User: Which surface of the tail fiber assembly protein does this nanobody cover?

Target: MYNEYEPHVLGEVCTVYFSKDNPSEYQVFPEPTDLENWYVYQTTDTRELNGKSYDPSTGGLVDTLVPRETIQALRSEAYKNEADHLYMDAQYDIRTGKKTEDEAYKPWLEKVAEIKSRFPFND

Starting nanobody: EVQLVESGGGLVQPGGSLTLSCAASGFTSKILATAWYRQAPGKKRELVAFIMSSGSTNYMDSVKGRFTISRDNAKNSVYLQMNSLRAEDTAVYYCAALTRGSTPFSWGQGTLVTVSS

Folding the sequences together gives this model.
Amino acid sequence: MYNEYEPHVLGEVCTVYFSKDNPSEYQVFPEPTDLENWYVYQTTDTRELNGKSYDPSTGGLVDTLVPRETIQALRSEAYKNEADHLYMDAQYDIRTGKKTEDEAYKPWLEKVAEIKSRFPFND
Amino acid sequence: EVQLVESGGGLVQPGGSLTLSCAASGFTSKILATAWYRQAPGKKRELVAFIMSSGSTNYMDSVKGRFTISRDNAKNSVYLQMNSLRAEDTAVYYCAALTRGSTPFSWGQGTLVTVSS
């Protein structure tokens, strides 16, 4: 059980258990019954854990990367609000002969590229 | 860098309401999106809702119709209004900000919401 209800007591050693399957996931209480699946980390200030993942190569903490699912959700919302109408405008302009395909799709392609740049995957 | 502070958590009975706040400071002009996550004991941290700098919002299915995310630009704050709370909403709630040109979210320290009789 993750014990965030209890106030942190600065200066006392707190044992923290980071999941080997997902090193951004930790619990302070209870001690896991399957300790072989957890990295053990000790700290006197649990505030340092914020936004951190355990790095087994150093035994220290690194910044937690934005989950891929979250990046996908952000991109999807941005496409919906910013890009999809440009695609529809392009279809109309091509169908009515107002623009060539290259001219018509350019704004949409540029917006899609900008959205991907704004919300990059971490890989 | 952006610093985030959550507040508003507490103990509430089922069916009750809480408003969580996420106050941002630092380079707030670079914030592209602010999200609320939650992590229940023994569970993975899950996305709850986000609000983009444009004002566009998104919610996970389990909270649609019950939770509302909003932003007050004058206060550099994002809020999560939680209504019709249920036991399964018990979790530590974290706000996170995605900034332009940054790979990791800036995360707050979390605020505990307990829904129990």
């Amino acid at each position: 059980m993750y014990n965030e209800y209890e106030p942190h007591v600065l200066g006392e050693v707190c044992t923290v258990y980071f999941s080997k399957d997902n090193p951004s996931e930790y619990q302070v209480f209870p001690e896991p019954t399957d300790l072989e699946n957890w990295y053990v980390y000790q700290t006197t200030d649990t505030r340092e854990l914020n936004g951190k993942s355990y790095d087994p190569s150093t035994g220290g903490l690194v910044d937690t990367l934005v989950p891929r699912e979250t990046i996908q959700a952000l991109r999807s919302e941005a496409y919906k609000n910013e890009a999809d109408h440009l695609y529809m405008d392009a279809q109309y302009d091509i169908r009515t002969g107002k623009k060539t395909e290259d001219e018509a799709y350019k704004p949409w392609l540029e917006k899609v590229a900008e959205i991907k740049s704004r919300f990059p995957f971490n890989d | 860098e952006v610093q985030l502070v959550e507040s508003g958590g507490g103990l509430v009975q089922p069916g009750g309401s809480l408003t969580l706040s996420c106050a941002a400071s630092g380079f707030t002009s670079k914030i592209l999106a602010t999200a609320w996550y939650r992590q229940a004991p023994g569970k993975k941290r899950e996305l709850v809702a986000f609000i983009m700098s444009s004002g566009s919002t998104n919610y996970m299915d389990s909270v649609k119709g019950r939770f509302t995310i909003s932003r007050d630009n004058a206060k550099n704050s994002v809020y999560l209004q939680m209504n019709s709370l249920r036991a399964e909403d018990t979790a530590v709630y974290y706000c996170a900000a995605l900034t332009r040109g940054s790979t990791p979210f800036s995360w707050g320290q979390g605020t505990l919401v307990t829904v129990s009789s």

Expert: It covers a helical face running from target Thr70 to Asn81, together with Arg118, Phe119 and nearby loops. The nanobody's CDR2 lies against that face, CDR1 meets target Arg118 and Phe119, and CDR3 reaches the loops. Every structure and binding effect described here comes from computation rather than experiment. Each mutant is compared with the reference, the best design so far.

User: What does A33I do to the starting nanobody?

Expert: It is predicted to be strongly deleterious. Ala33 in CDR1 only grazes target Leu74, and the mutant cannot be placed reliably on the target. There may be too little room for a branched side chain.

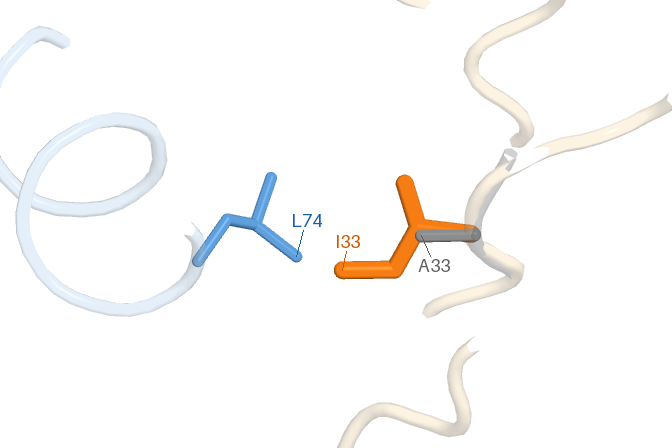
A33I is overlaid on the reference pose near target Leu74, with the old side chain gray, the new one orange and target residues blue. Only one of the repeated predictions is pictured each time, with dashes for its possible hydrogen bonds; only those that persist from model to model count as bonds in the text.

User: What about L32Y+G101L?

Expert: The prediction is severely deleterious. Leu32 in CDR1 rests against target Arg118 and Phe119, while Gly101 in CDR3 has no lasting contact. No dependable binding mode emerges, and either the bulkier ring or lost glycine flexibility could be responsible.

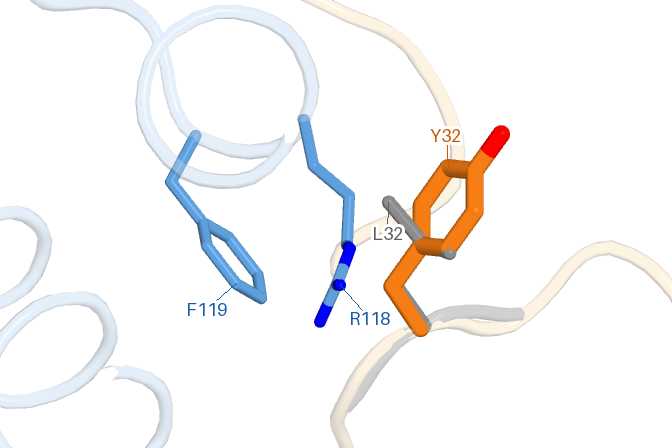
L32Y is overlaid on the reference pose beside target Arg118 and Phe119.

User: And L98W?

Expert: Tryptophan here is predicted to be highly deleterious. Leu98 in CDR3 packs against target Phe119. The mutant's placement is uncertain, but an indole may be too large for that hydrophobic contact.

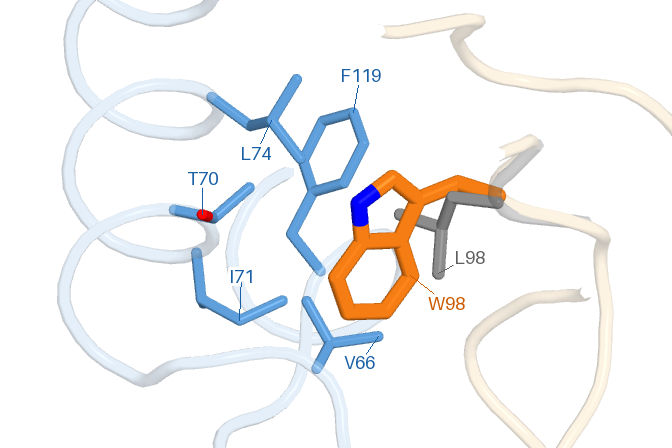
L98W is overlaid on the reference pose near target Ile71, Leu74 and Phe119.

User: How does F50E+F105P fare?

Expert: A large deleterious effect is predicted. Phe50 in CDR2 covers target Ala73, Leu74 and Glu77, and Phe105 in CDR3 covers target Val66 and Thr70. The mutant has no convincing pose. It loses both rings and may put a negative charge beside target Glu77, though these effects cannot be separated.

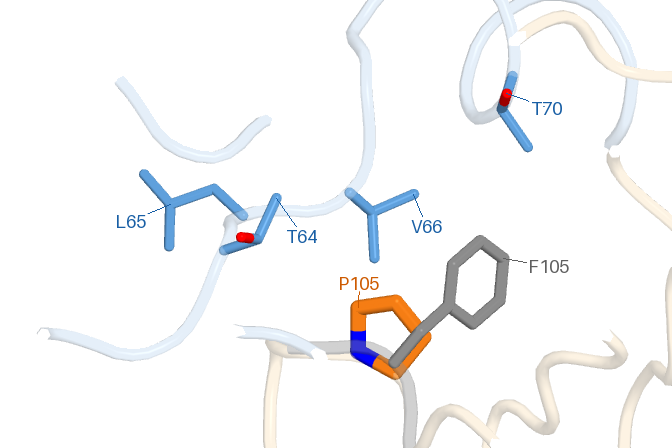
F105P is overlaid on the reference pose near target Val66 and Thr70.

User: What happens with T103Y?

Expert: It is predicted to be strongly deleterious. Thr103 in CDR3 sits against target Asn122. Tyrosine leaves the complex poorly defined, perhaps because its ring crowds that spot.

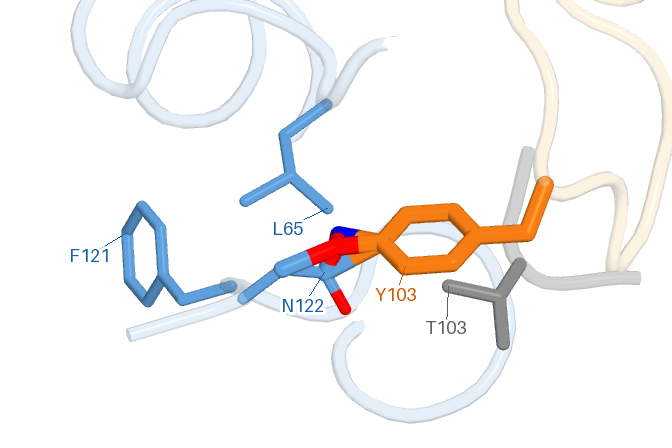
T103Y is shown with target Leu65, Phe121 and Asn122.

User: And F105I?

Expert: This one is predicted to be deleterious. Isoleucine remains hydrophobic but may not reproduce the flat ring's packing against target Val66 and Thr70. Its own contacts cannot be assigned reliably.

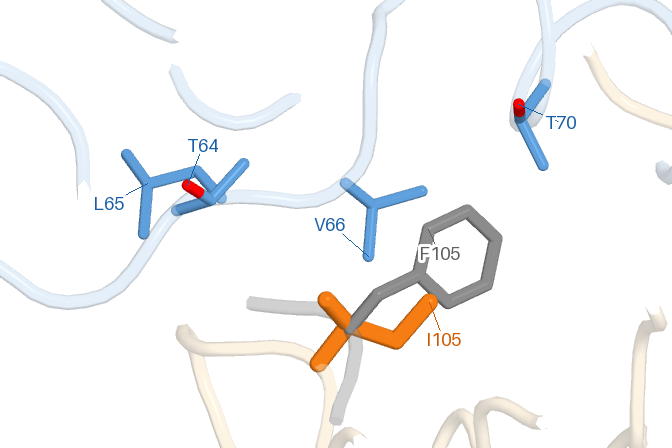
F105I is shown with target Thr64, Leu65, Val66 and Thr70.

User: What does L32G do?

Expert: The predicted effect is severely deleterious, with no trustworthy pose. Glycine removes the side chain that meets target Arg118 and Phe119, and may also loosen CDR1.

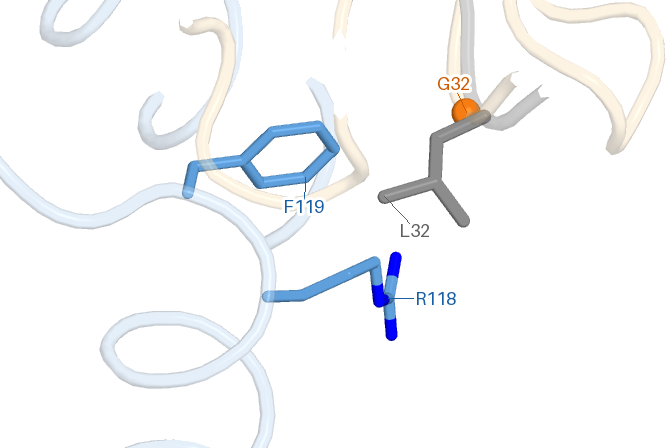
L32G is overlaid on the reference pose beside target Arg118 and Phe119.

User: How about F50Y?

Expert: It is predicted to be highly deleterious. Only a hydroxyl is added, yet the binding mode becomes uncertain. The fit against target Ala73, Leu74 and Glu77 may leave that group neither room nor a hydrogen-bond partner.

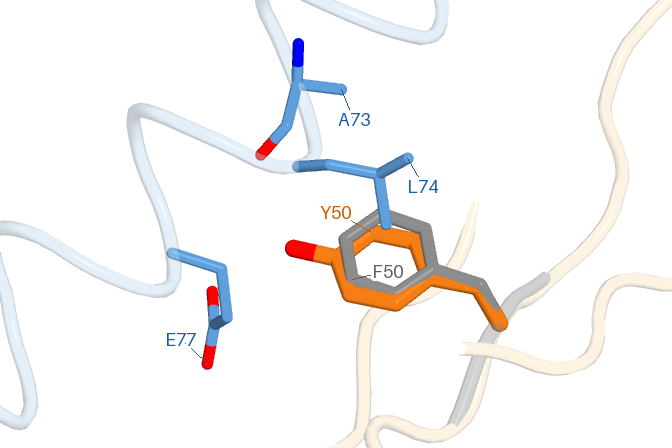
F50Y is overlaid on the reference pose against target Ala73, Leu74 and Glu77.

User: And L32K+N58F?

Expert: Together they are predicted to be strongly deleterious. Lysine would bring positive charge near target Arg118, while phenylalanine cannot keep the hydrogen bond from CDR2's Asn58 to target Glu77. The mutant has no reliable placement, and either mutation could be the cause.

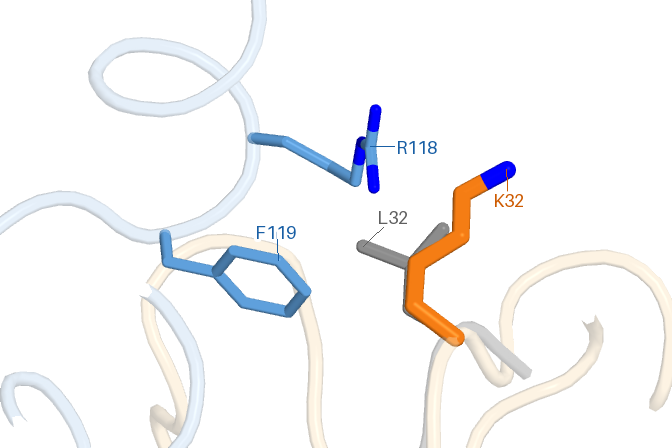
L32K is overlaid on the reference pose beside target Arg118 and Phe119.

User: What about T57H+T103N?

Expert: This pair is predicted to be beneficial and becomes the reference. Binder Asn103 keeps the packing against target Asn122, adds packing against Val66, and hydrogen-bonds to both Asn122 and the Val66 backbone. In CDR2, His57 only brushes target Glu77, as threonine does, and binder Leu32 loses its contact with target Phe119. The new bonds may explain the gain, but neither mutation is isolated.

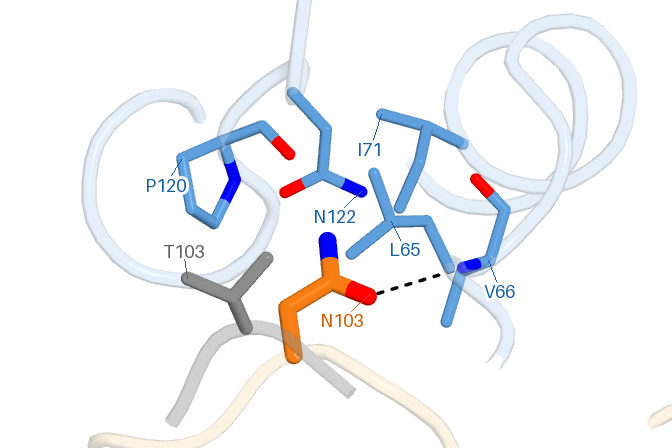
T103N is shown with target Leu65, Val66 and Asn122.

User: What does S56N+H57G do from there?

Expert: It is predicted to be neutral, so the reference stays. In the reference, binder Ser56 only skims target Glu77 and Asn81, whereas Asn56 packs against Asn81. Binder Tyr37 also gains packing against target Thr70, and position 57 remains marginal. The added contacts bring no evident advantage.

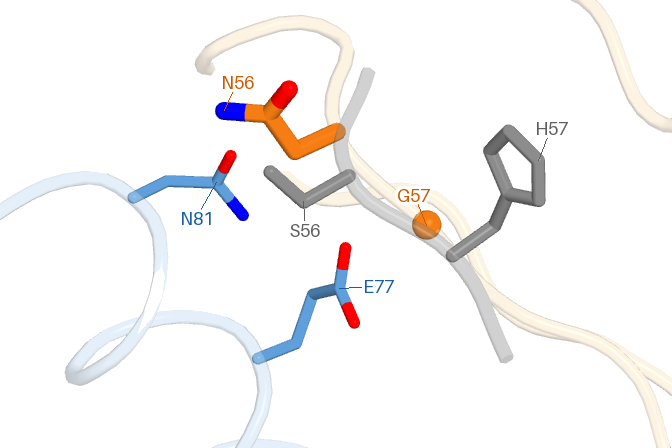
S56N+H57G is shown with target Glu77 and Asn81.

User: And F50M?

Expert: Methionine is predicted to be severely deleterious, leaving no dependable pose. A flexible chain probably cannot replace the rigid ring lying across target Ala73, Leu74 and Glu77.

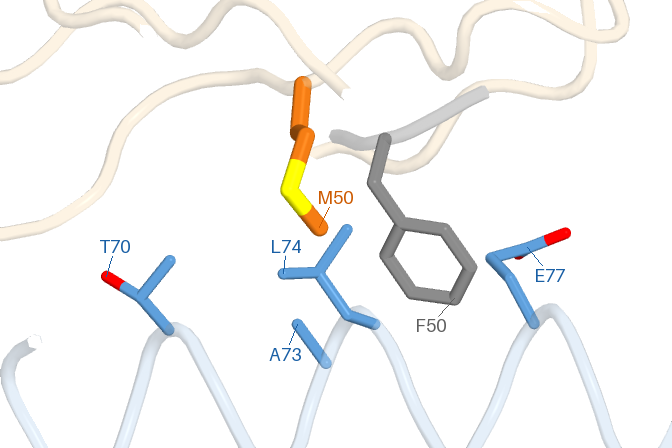
F50M is shown with target Thr70, Ala73, Leu74 and Glu77.

User: How does P104G+F105W fare?

Expert: A strongly deleterious result is predicted. Binder Pro104 lies along target Asp63, Thr64 and Leu65, with its neighbor Phe105 against target Val66 and Thr70. The mutant's contacts are unresolved. Glycine may slacken CDR3, tryptophan may overfill the site, or both.

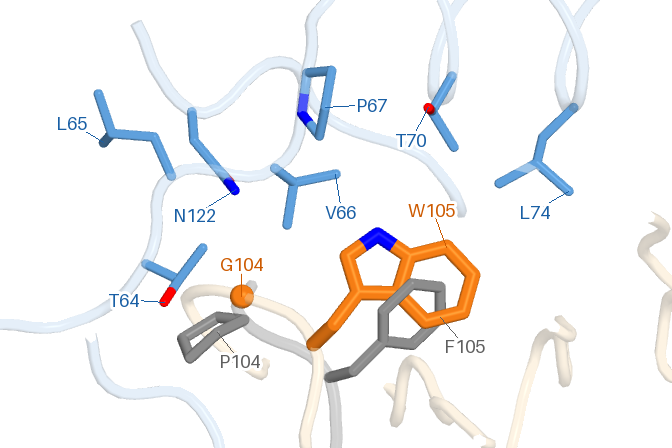
P104G+F105W is shown with target Thr64, Leu65, Val66 and Thr70.

User: What about S56T?

Expert: It is predicted to be deleterious. Threonine packs against target Asn81, which serine hardly reaches, and binder Asn58 gains packing against target Glu77. However, the pose shifts, suggesting that the extra methyl group nudges the nanobody into a poorer overall fit.

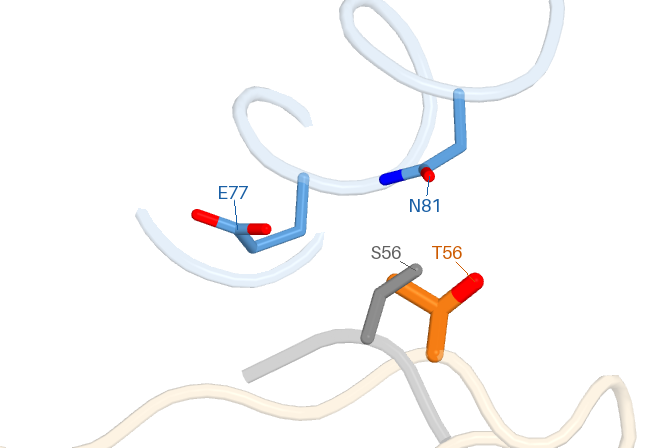
S56T is shown with target Glu77 and Asn81.

User: And M52Y+L98W?

Expert: The combination is predicted to be highly deleterious. Met52 in CDR2 nestles against target Glu77, Ala78 and Phe119, sharing Phe119 with binder Leu98. The mutant cannot be positioned with confidence. L98W alone has a large predicted cost, so this says little about M52Y.

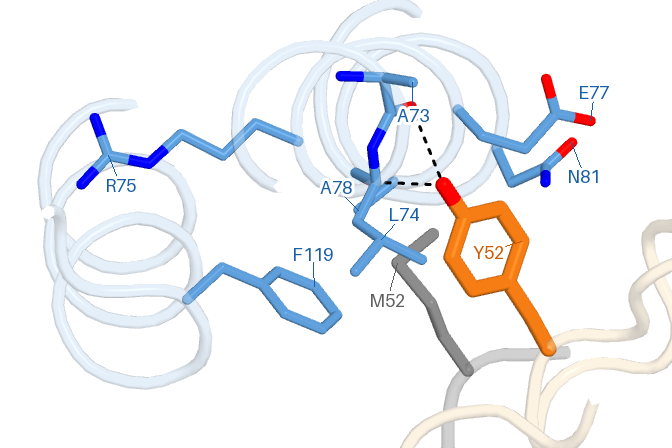
M52Y is shown with target Glu77, Ala78, Asn81 and Phe119.

User: What does F50Y do in the current reference?

Expert: Again it is predicted to be strongly deleterious, without a credible pose. Taken with F50M, this suggests that the patch at target Ala73, Leu74 and Glu77 prefers phenylalanine's particular shape and nonpolar edge.

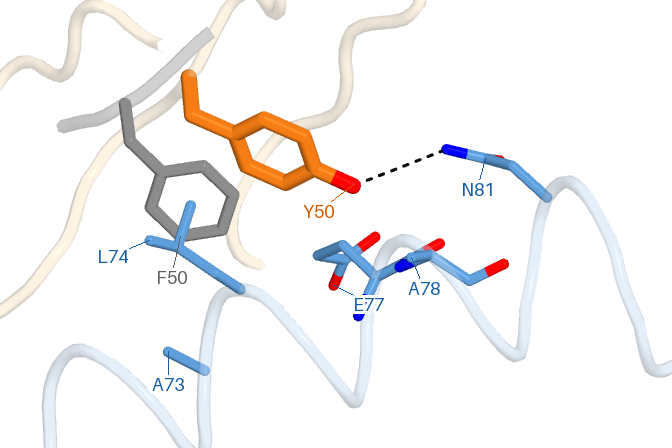
F50Y is shown with target Ala73, Leu74, Glu77 and Ala78.

User: How about N103T+P104K?

Expert: The prediction is beneficial, and both mutations carry forward. Binder Thr103 uses its backbone to hydrogen-bond to target Asn122 and the backbone of Val66, so asparagine is not required for bonding there. Binder Lys104 gives up proline's packing against target Thr64 and Leu65 but forms a salt bridge with Asp63. Framework Val92 also meets target Tyr5. Each mutation's share of the gain is unknown.

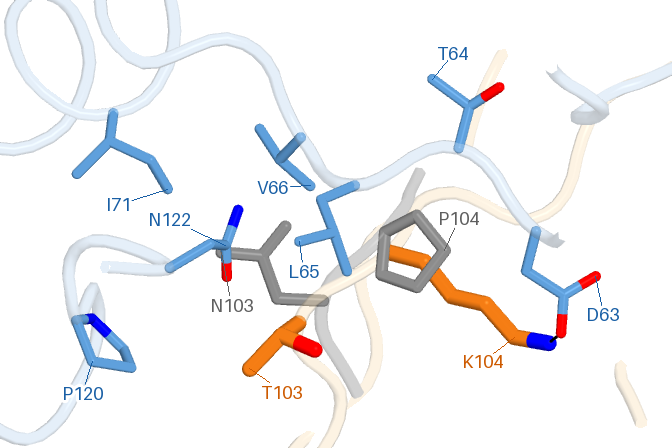
N103T+P104K is shown with target Asp63, Val66 and Asn122.

User: And K104T?

Expert: It is predicted to be beneficial, making this mutant the reference. Threonine loses the salt bridge but packs along target Asp63, Thr64 and Leu65, while framework Lys44 gains contact with target Met1. A compact fit along this loop may be worth more than a charge pair that must compete with water.

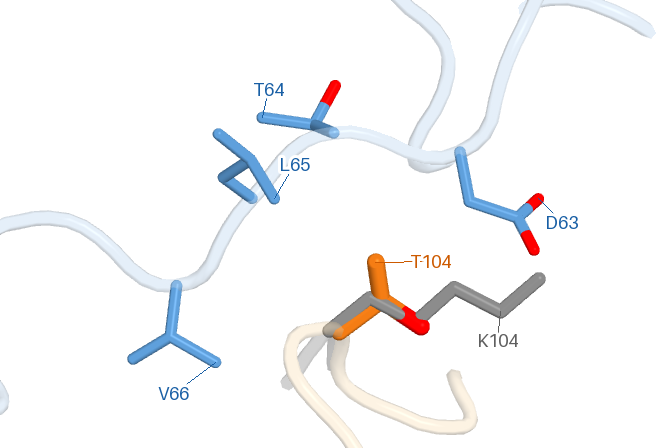
K104T is shown with target Asp63, Thr64 and Leu65.

User: What does L98M do?

Expert: A neutral effect is predicted, so leucine stays. Methionine keeps the contact with target Phe119 and also reaches Ile71, but binder Lys44 and Ser56 lose their packing against target Met1 and Glu77, respectively. The site seems to accept a flexible hydrophobic chain more readily than a bulky indole.

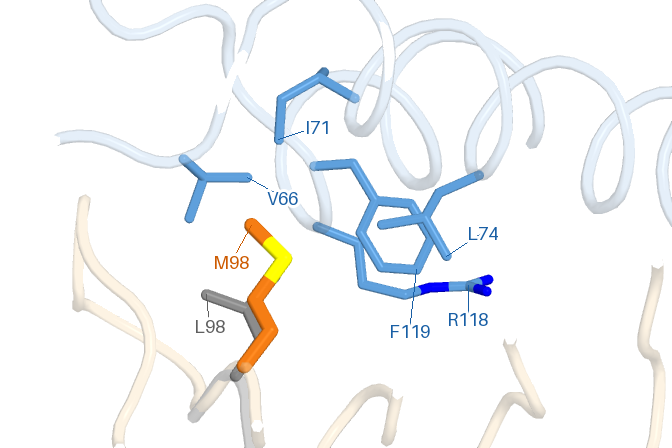
L98M is shown with target Ile71, Leu74 and Phe119.

User: Which design comes out best overall?

Expert: The best is the reference reached with K104T: EVQLVESGGGLVQPGGSLTLSCAASGFTSKILATAWYRQAPGKKRELVAFIMSSGSHNYMDSVKGRFTISRDNAKNSVYLQMNSLRAEDTAVYYCAALTRGSTTFSWGQGTLVTVSS

It differs from the start by T57H+P104T. Its predicted binding is far better, and its interface is modelled with confidence. The framework contributes too, with Gly42 and Lys43 making backbone hydrogen bonds to target Met1, and Lys44 forming a salt bridge with target Glu25.

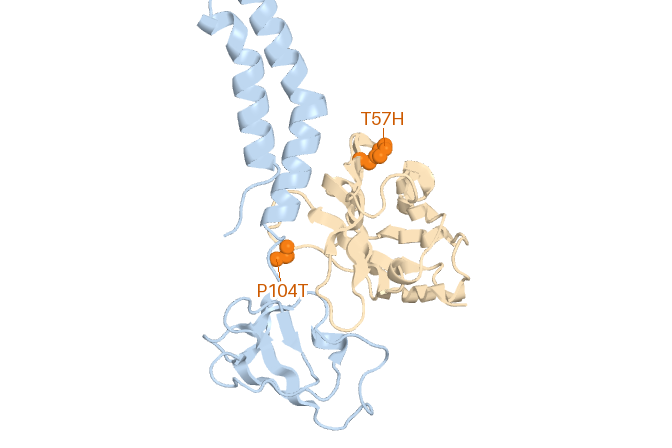
The final complex shows the target in pale blue and the binder in pale orange, with the T57H+P104T side chains as orange spheres.

User: So what does this target want from a binder?

Expert: The predictions favor closely fitted hydrophobic side chains: binder Phe50 against the helix around target Leu74, Phe105 against target Val66 and Thr70, and binder Leu32, Met52 and a leucine or methionine at 98 around target Phe119.

Around that core, they favor compact polar residues. Binder Ser56 and Asn58 hydrogen-bond to target Asn81 and Glu77, respectively, Thr103 offers its backbone to target Val66 and Asn122, and Thr104 follows the target loop from Asp63 to Leu65. Binder His57 has no clear role in the contacts.

They disfavor large side chains at binder positions 33 and 103, tryptophan at 98, glycine at 32, threonine at 56, and the replacements tried for either phenylalanine. Overall fit appears to matter more than adding another contact.